# Point mutations in a minibinder against an AraC-family regulator

A tyrosine projecting from a helix is the most distinctive residue of this site on an AraC-family transcriptional regulator from Paenibacillaceae. The surrounding surface mixes serines, leucines and charged side chains.

Target sequence: MYEWNEMVQHMVDWVEANLTESSSLLKMSEQFGYSPYYCSRQFNQLTGMTLRDYVWTRRISRAALELRDTDQRVLDIAVKYGFSSQEAFTRAFTKAFQLSPAAYQKAPRPIPLAIRLECSRLIII

Starting minibinder, 88 residues: SRAMRAFYRAFDILLEKVERKAMELPPEEGERLFHEFYHAMGLLERAIRHGHHHHRGPERRLLRFAREALGLSPEEMEEIRRLVREMR

The predicted pose of the binder on its target:
Amino acid sequence: MYEWNEMVQHMVDWVEANLTESSSLLKMSEQFGYSPYYCSRQFNQLTGMTLRDYVWTRRISRAALELRDTDQRVLDIAVKYGFSSQEAFTRAFTKAFQLSPAAYQKAPRPIPLAIRLECSRLIII
Amino acid sequence: SRAMRAFYRAFDILLEKVERKAMELPPEEGERLFHEFYHAMGLLERAIRHGHHHHRGPERRLLRFAREALGLSPEEMEEIRRLVREMR
Repeated sequence: MYEWNEMVQHMVDWVEANLTESSSLLKMSEQFGYSPYYCSRQFNQLTGMTLRDYVWTRRISRAALELRDTDQRVLDIAVKYGFSSQEAFTRAFTKAFQLSPAAYQKAPRPIPLAIRLECSRLIII
Repeated sequence: SRAMRAFYRAFDILLEKVERKAMELPPEEGERLFHEFYHAMGLLERAIRHGHHHHRGPERRLLRFAREALGLSPEEMEEIRRLVREMR
């Protein structure tokens, strides 16, 4: 029986496919037919992260790649990845990488990007 | 809109707290915490979308949930209150 690993991998896949949208735990709950609590608990149990932290970590990492690889405006990238304002994006980016998005775009340097999770462990009950 | 941006910011802050708090609770209490959170946020969202005249009750419910169910510090509560004012 592989239900636990398959469920969380499907959750990760769904999150990755919907990173730029206003995705919520409620939408995941509806998609998978579990309560928001159960989705949150299972994700945390299997990955060691809250679902919210995973989503925002992945969003900020993808935004960093776009800042490095394109000339898009910081505001446009912030909006694309679901940040409510450029100020909110700048706070999150600086917290994650210890430099502003504008500074990073001007002079890119190595930063620790979060990669997509691949859940391969079974949960022991 | 400015009000909805404040709403989503508050939602994000509070959801982080709800997820962390629920990890400390028995399953039944964790389910109740999530239910109360989504109920409070849902009422507030509806009030924002229908205009300011109906938001006092939903605002008070959210602030009570944050203080009493989540146990937010005075500093954390002040941030939530500021965001709630921005929703108007």

Nothing was measured at the bench: all structures and outcomes here were computed. Each step made one mutation in the binder and compared it with the baseline, the best design up to that point.

## Step 1: R9->E

Predicted affinity rose with R9->E. In the binder's first helix, R9 had sat near two other positive charges, target R52 and R91. Glutamate formed a salt bridge with R91, so the gain probably came from exchanging repulsion for attraction. The mutation was carried forward.

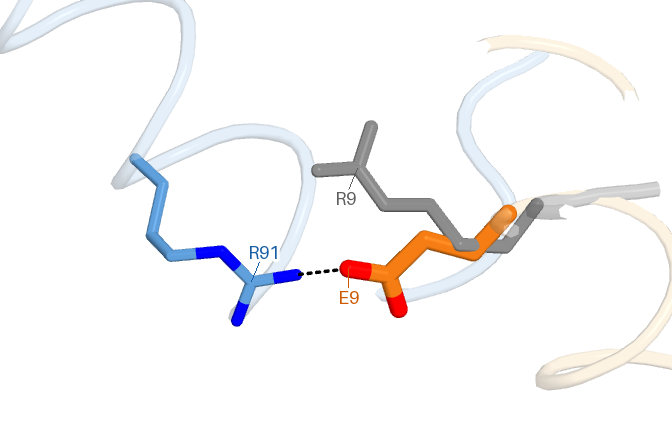
R9->E beside target R91, with the old side chain in gray, the new one in orange and the target in blue. Each close-up shows one of several predicted models, with close polar atoms joined by dashes; a bond that most other predictions lack is treated as absent in the text.

## Step 2: E19->N

E19->N left predicted binding about the same, and the baseline kept E19. This first-helix glutamate lay against target S40 and T50, and hydrogen-bonded to S40 and the backbone of L51 and R52. The shorter asparagine only grazed the surface, and the binder shifted. Binder D12 lost its salt bridge to target R52, and binder F34 left target L25. Meanwhile binder Y8 reached target S23, and binder E9 hydrogen-bonded to target S84, gains that may have offset the losses.

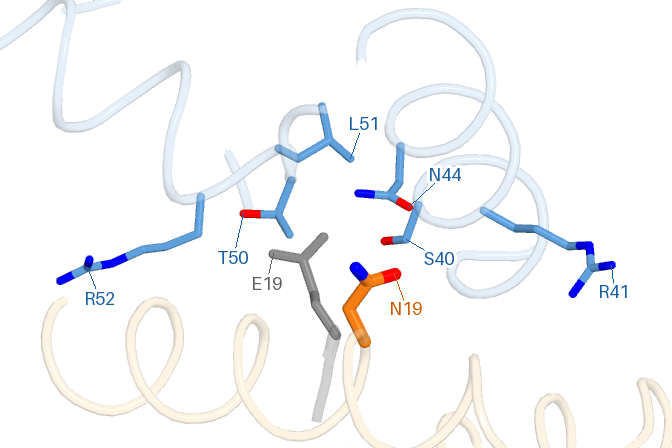
E19->N with target S40, R41, N44, T50, L51 and R52.

## Step 3: E31->S

The calculation strongly disfavored E31->S, which was dropped. From the binder's second helix, E31 had hydrogen-bonded to target S35 and rested against Y37, the site's projecting tyrosine. The variant could not be placed reliably on the target. Serine is probably too short to make both contacts.

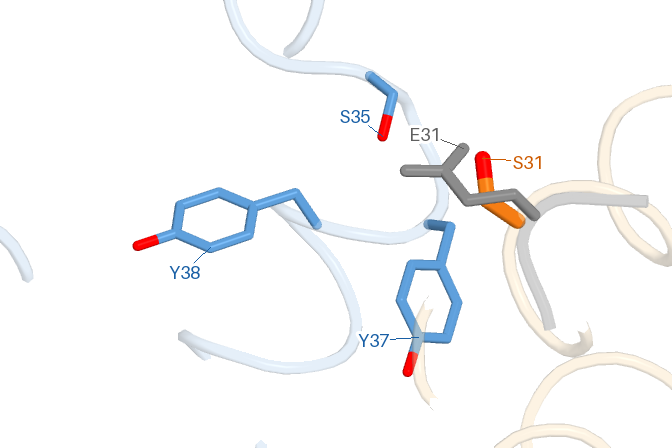
E31->S laid onto the baseline pose, with target S35, Y37 and Y38.

## Step 4: R5->M

R5->M made little difference to predicted affinity and was not adopted. At this position early in the binder's first helix, arginine and methionine both leaned on target S84, suggesting that the contact did not need a charge.

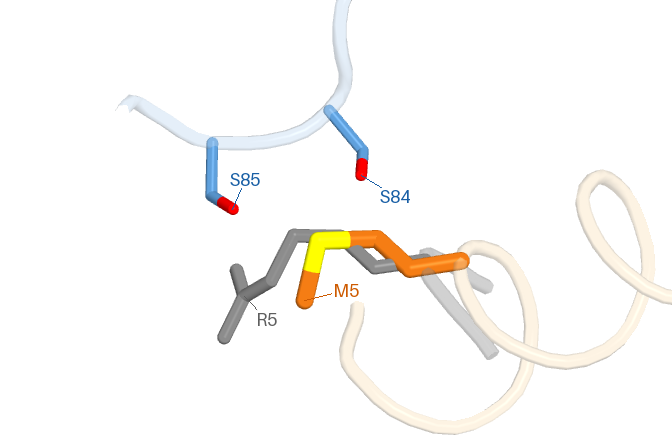
R5->M near target S84 and S85.

## Step 5: D12->E

D12->E was predicted to destabilize the complex, so aspartate stayed. In the first helix, binder D12 formed a salt bridge with target R52 and both touched and hydrogen-bonded to target W56. Glutamate preserved the salt bridge but lost W56, and binder E19 lost its bond to the backbone of target L51. The extra methylene apparently spoiled the local fit despite the unchanged charge.

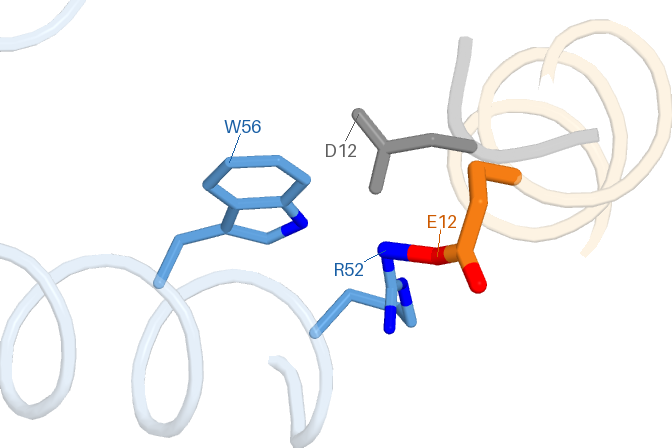
D12->E with target R52 and W56.

## Step 6: E16->G

With E16->G, the design was predicted to bind better and became the baseline. Binder E16, in the first helix, had lain against target R52 but also brought its negative charge close to target D53. Glycine gave up most of the R52 contact, while binder R5 picked up one with target S85. Relief of repulsion plausibly outweighed both the lost packing and glycine's usual cost to a helix.

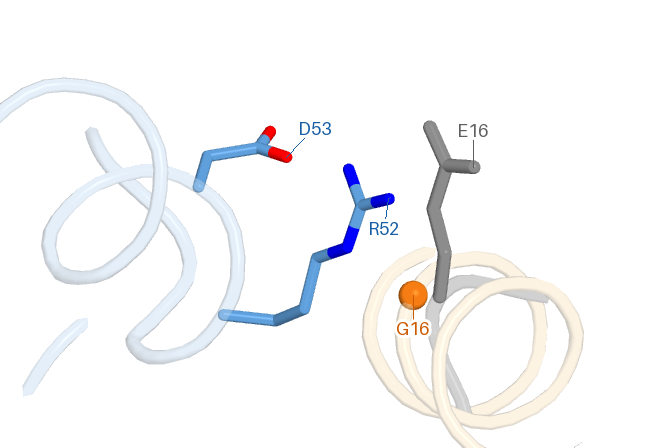
E16->G beside target R52 and D53.

## Step 7: P27->M

Predicted affinity fell with P27->M, and proline was retained. Binder P27, near the start of the second helix, only brushed target Y37, whereas methionine settled against the ring. The added contact does not explain the decline. One possibility is that proline, which suits the first turn of a helix, helped set the binder's shape.

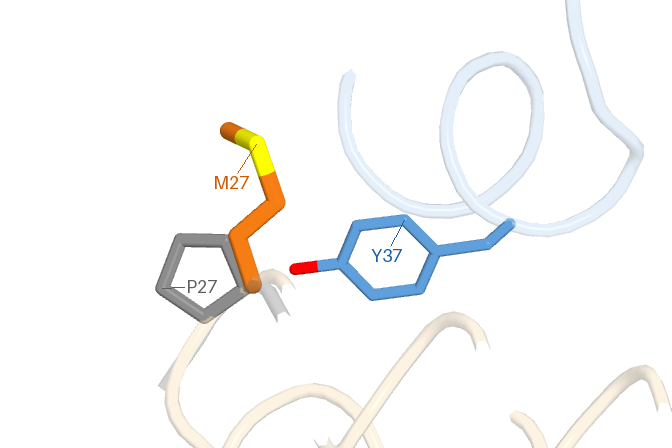
P27->M next to target Y37.

## Step 8: E19->L

E19->L was expected to hurt binding severely and was discarded. No dependable bound arrangement emerged. Leucine's side chain cannot accept the hydrogen bonds that glutamate made with target S40 and the backbone of L51 and R52, so it would probably cover these polar groups without satisfying them.

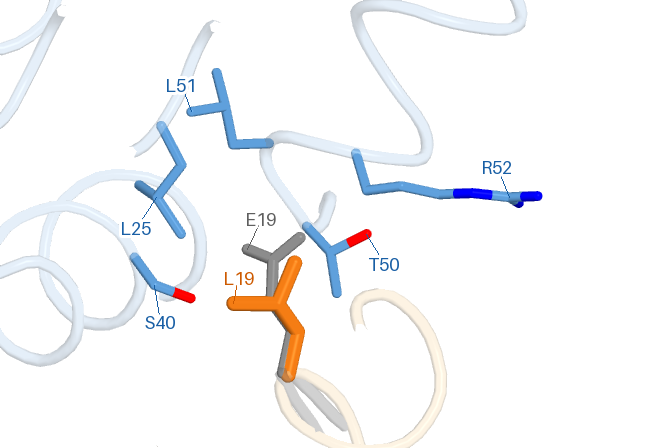
E19->L superimposed on the baseline pose, with target L25, S40, T50, L51 and R52.

## Step 9: P27->Y

The P27->Y variant was predicted to bind worse and was set aside. Where proline had made only glancing contact, tyrosine met target Y37 and R41 and hydrogen-bonded to Y37 through its own backbone. However, binder E31 lost its bond to target S35, and binder F34 and R5 parted from target L25 and S85, respectively. As with methionine, more contact at this position did not help, perhaps because replacing proline disturbed how the second helix sat.

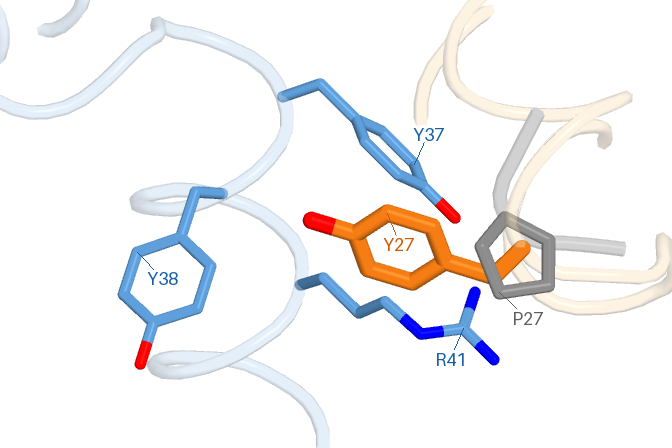
P27->Y with target Y37, Y38 and R41.

## Step 10: E19->I

Predicted affinity fell sharply with E19->I, and glutamate again remained. The variant had no trustworthy placement on the target. Both hydrophobic replacements had now fared far worse, whereas asparagine had been tolerated with a shift in pose. This pattern suggests that the patch around target S40, L51 and R52 needs a polar partner.

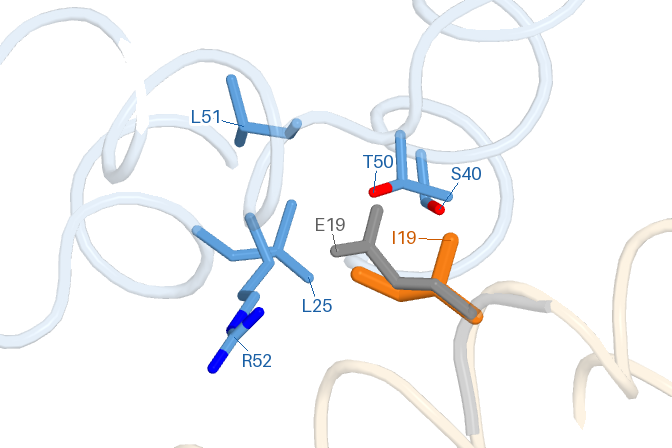
E19->I overlaid on the baseline pose, with target L25, S40, T50, L51 and R52.

## Step 11: Y38->A

Y38->A in the binder was disfavored by the calculation and was not kept. This second-helix tyrosine had covered target L26 and P36, while alanine made no lasting contact. Binder F11 came into contact with target L26, and binder R5 lost target S85. The new F11 contact seemingly could not replace the tyrosine ring on this nonpolar patch.

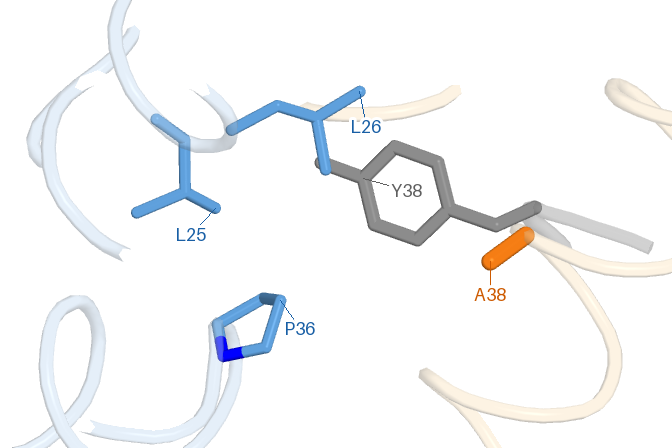
Binder Y38->A with target L25, L26 and P36.

## Step 12: F11->Q

F11->Q was predicted to stabilize the complex and joined the baseline. Binder F11, in the first helix, had no consistent partner on the target, but glutamine hydrogen-bonded to S23 in a target loop. Binder Y8 also came against target S22. Binder E9 traded its salt bridge with target R91 for contact and a hydrogen bond with target S84, and binder R5 left target S85. An amide probably suited the serine-rich loop better than a phenyl ring did, although the other rearrangements may have contributed.

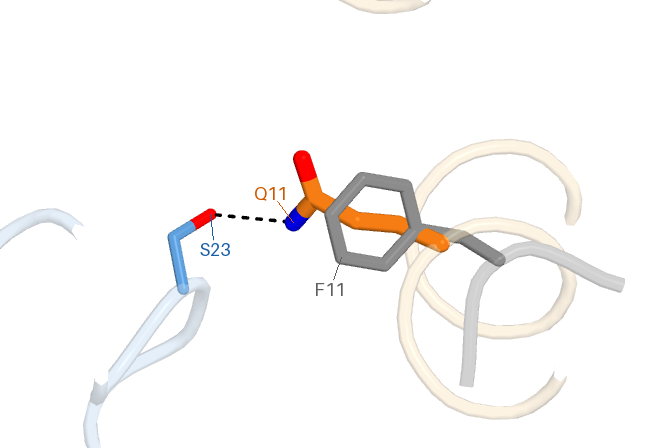
F11->Q beside target S23.

## Step 13: G16->Q

The calculation was about neutral toward G16->Q, so glycine stayed. Glutamine restored side-chain contact with target R52 and hydrogen-bonded to target D53, but the backbone of binder D12 lost its bond to R52. That an uncharged residue of glutamate's size matched glycine supports charge, rather than bulk, as the earlier problem here.

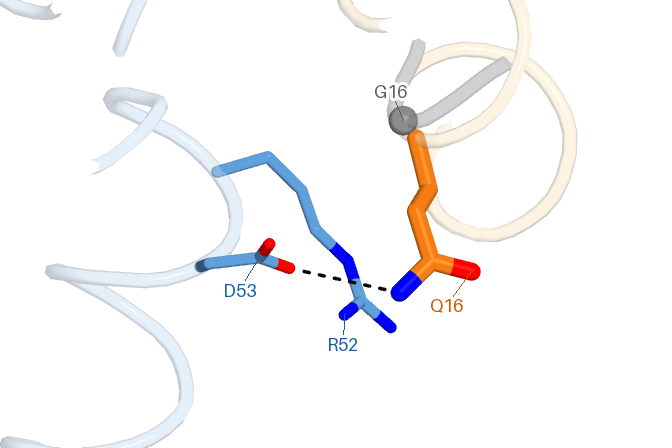
G16->Q with target R52 and D53.

## Step 14: R5->L

Predicted affinity held steady with R5->L, and the baseline was unchanged. By this stage binder R5 both touched target S84 and hydrogen-bonded to its backbone. Leucine kept only the packing, which suggests that the bond added little.

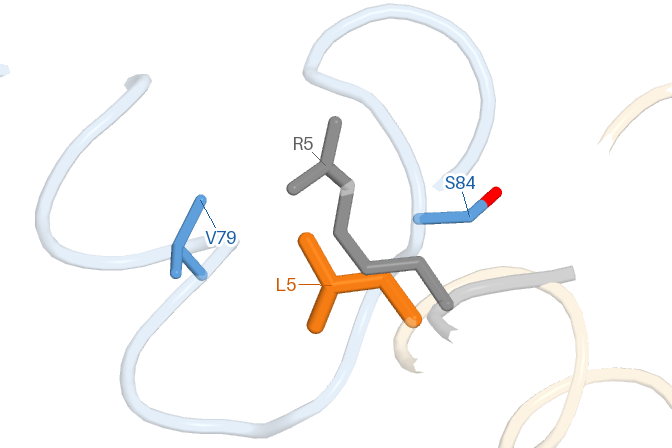
R5->L near target V79 and S84.

## Step 15: D12->Y

D12->Y was expected neither to help nor to hurt, and was not taken up. In this baseline, binder D12 no longer had its earlier salt bridge or its contacts with target W56, and bonded to target R52 only through its own backbone. Tyrosine kept that bond and added contact with target R52 and V55, without evident benefit.

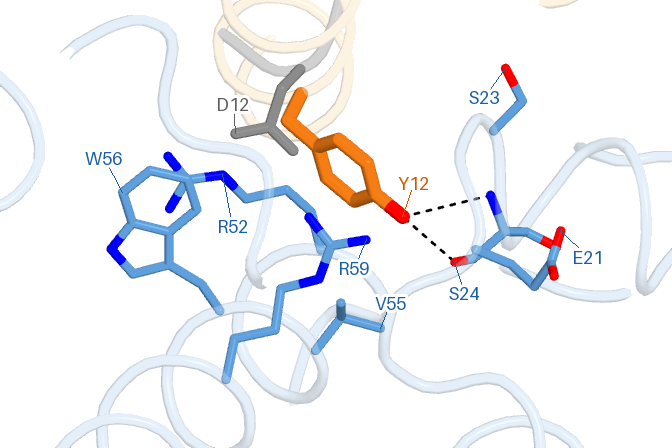
D12->Y among target residues including S23, R52, V55, W56 and R59.

## Step 16: D12->W

With D12->W, predicted binding stayed roughly level, and aspartate was retained. Tryptophan preserved the backbone bond and spread across target R52, V55 and W56. The contacts do not explain why this larger footprint brought no gain. The aromatics were tried on a later baseline than glutamate was, and may have been tolerated because the aspartate side chain by then had less to lose.

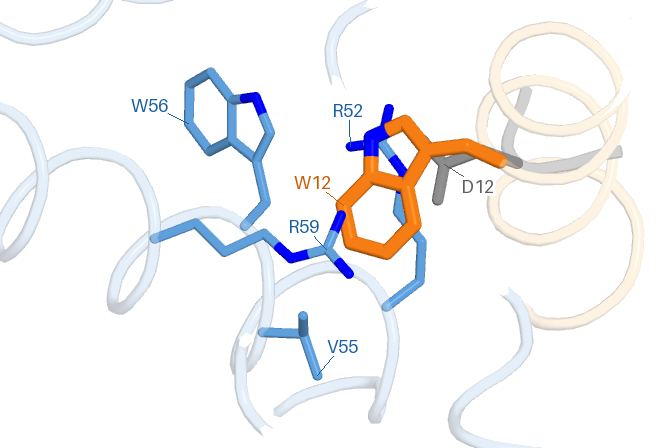
D12->W with target R52, V55, W56 and R59.

## Step 17: F34->A

F34->A was predicted to destabilize the complex greatly and was rejected. Binder F34, in the second helix, had nestled among target L25, P36, Y37 and S40. With alanine, the binder's position became uncertain, probably because a methyl group could not fill this largely nonpolar pocket.

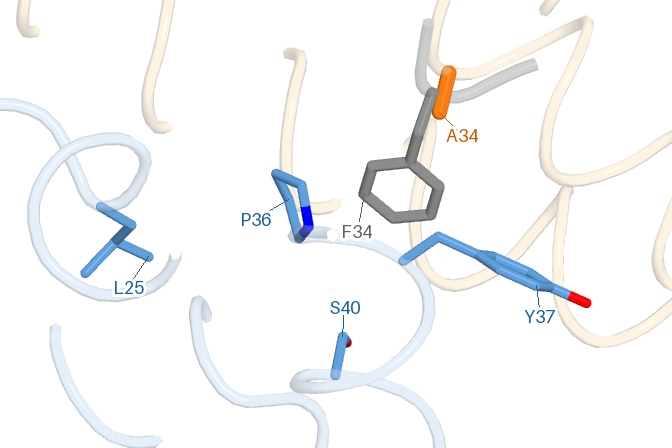
F34->A laid onto the baseline pose, with target L25, P36, Y37 and S40.

## The design with R9->E, E16->G and F11->Q

The best design carried these three mutations. It was predicted to bind far better than the starting sequence, and its interface was modelled with confidence.

Final sequence: SRAMRAFYEAQDILLGKVERKAMELPPEEGERLFHEFYHAMGLLERAIRHGHHHHRGPERRLLRFAREALGLSPEEMEEIRRLVREMR

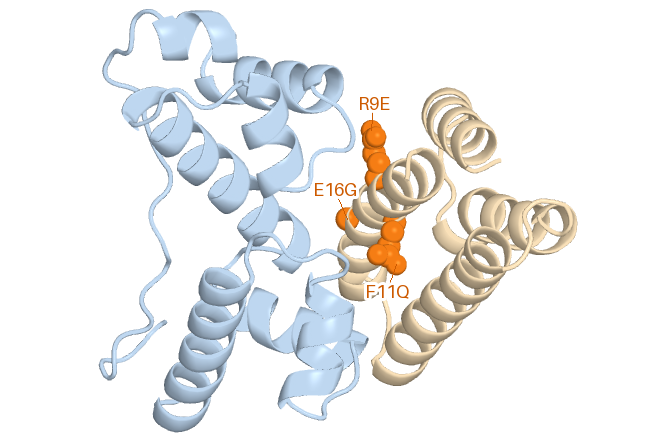
The final complex, with the target in pale blue, the binder in pale orange and the positions changed by R9->E, F11->Q and E16->G as orange spheres.

## What the predictions favored

Three binder positions appeared to carry the interface. The predictions favored glutamate at 19, bonded to target S40 and the backbone of L51 and R52; glutamate at 31, reaching target S35 and Y37; and phenylalanine at 34, seated among target L25, P36 and Y37. Support came from the binder's tyrosine at 38, over target L26 and P36, and from proline at 27.

Along the binder's first helix, they favored matching the target's charge and polarity: glutamate over arginine at 9, a polar amide at 11 facing target S23, and an uncharged residue at 16 beside target D53. Binder position 5 tolerated methionine or leucine, and position 12 accepted large aromatics in the final background, in both cases without gain.

The changes to avoid in the binder, according to the predictions, were above all hydrophobic residues at 19 and truncation at 31 or 34. Truncation at 38, larger residues at 27, like charges facing the target, and lengthening D12 to glutamate while it engaged target W56 were also disfavored.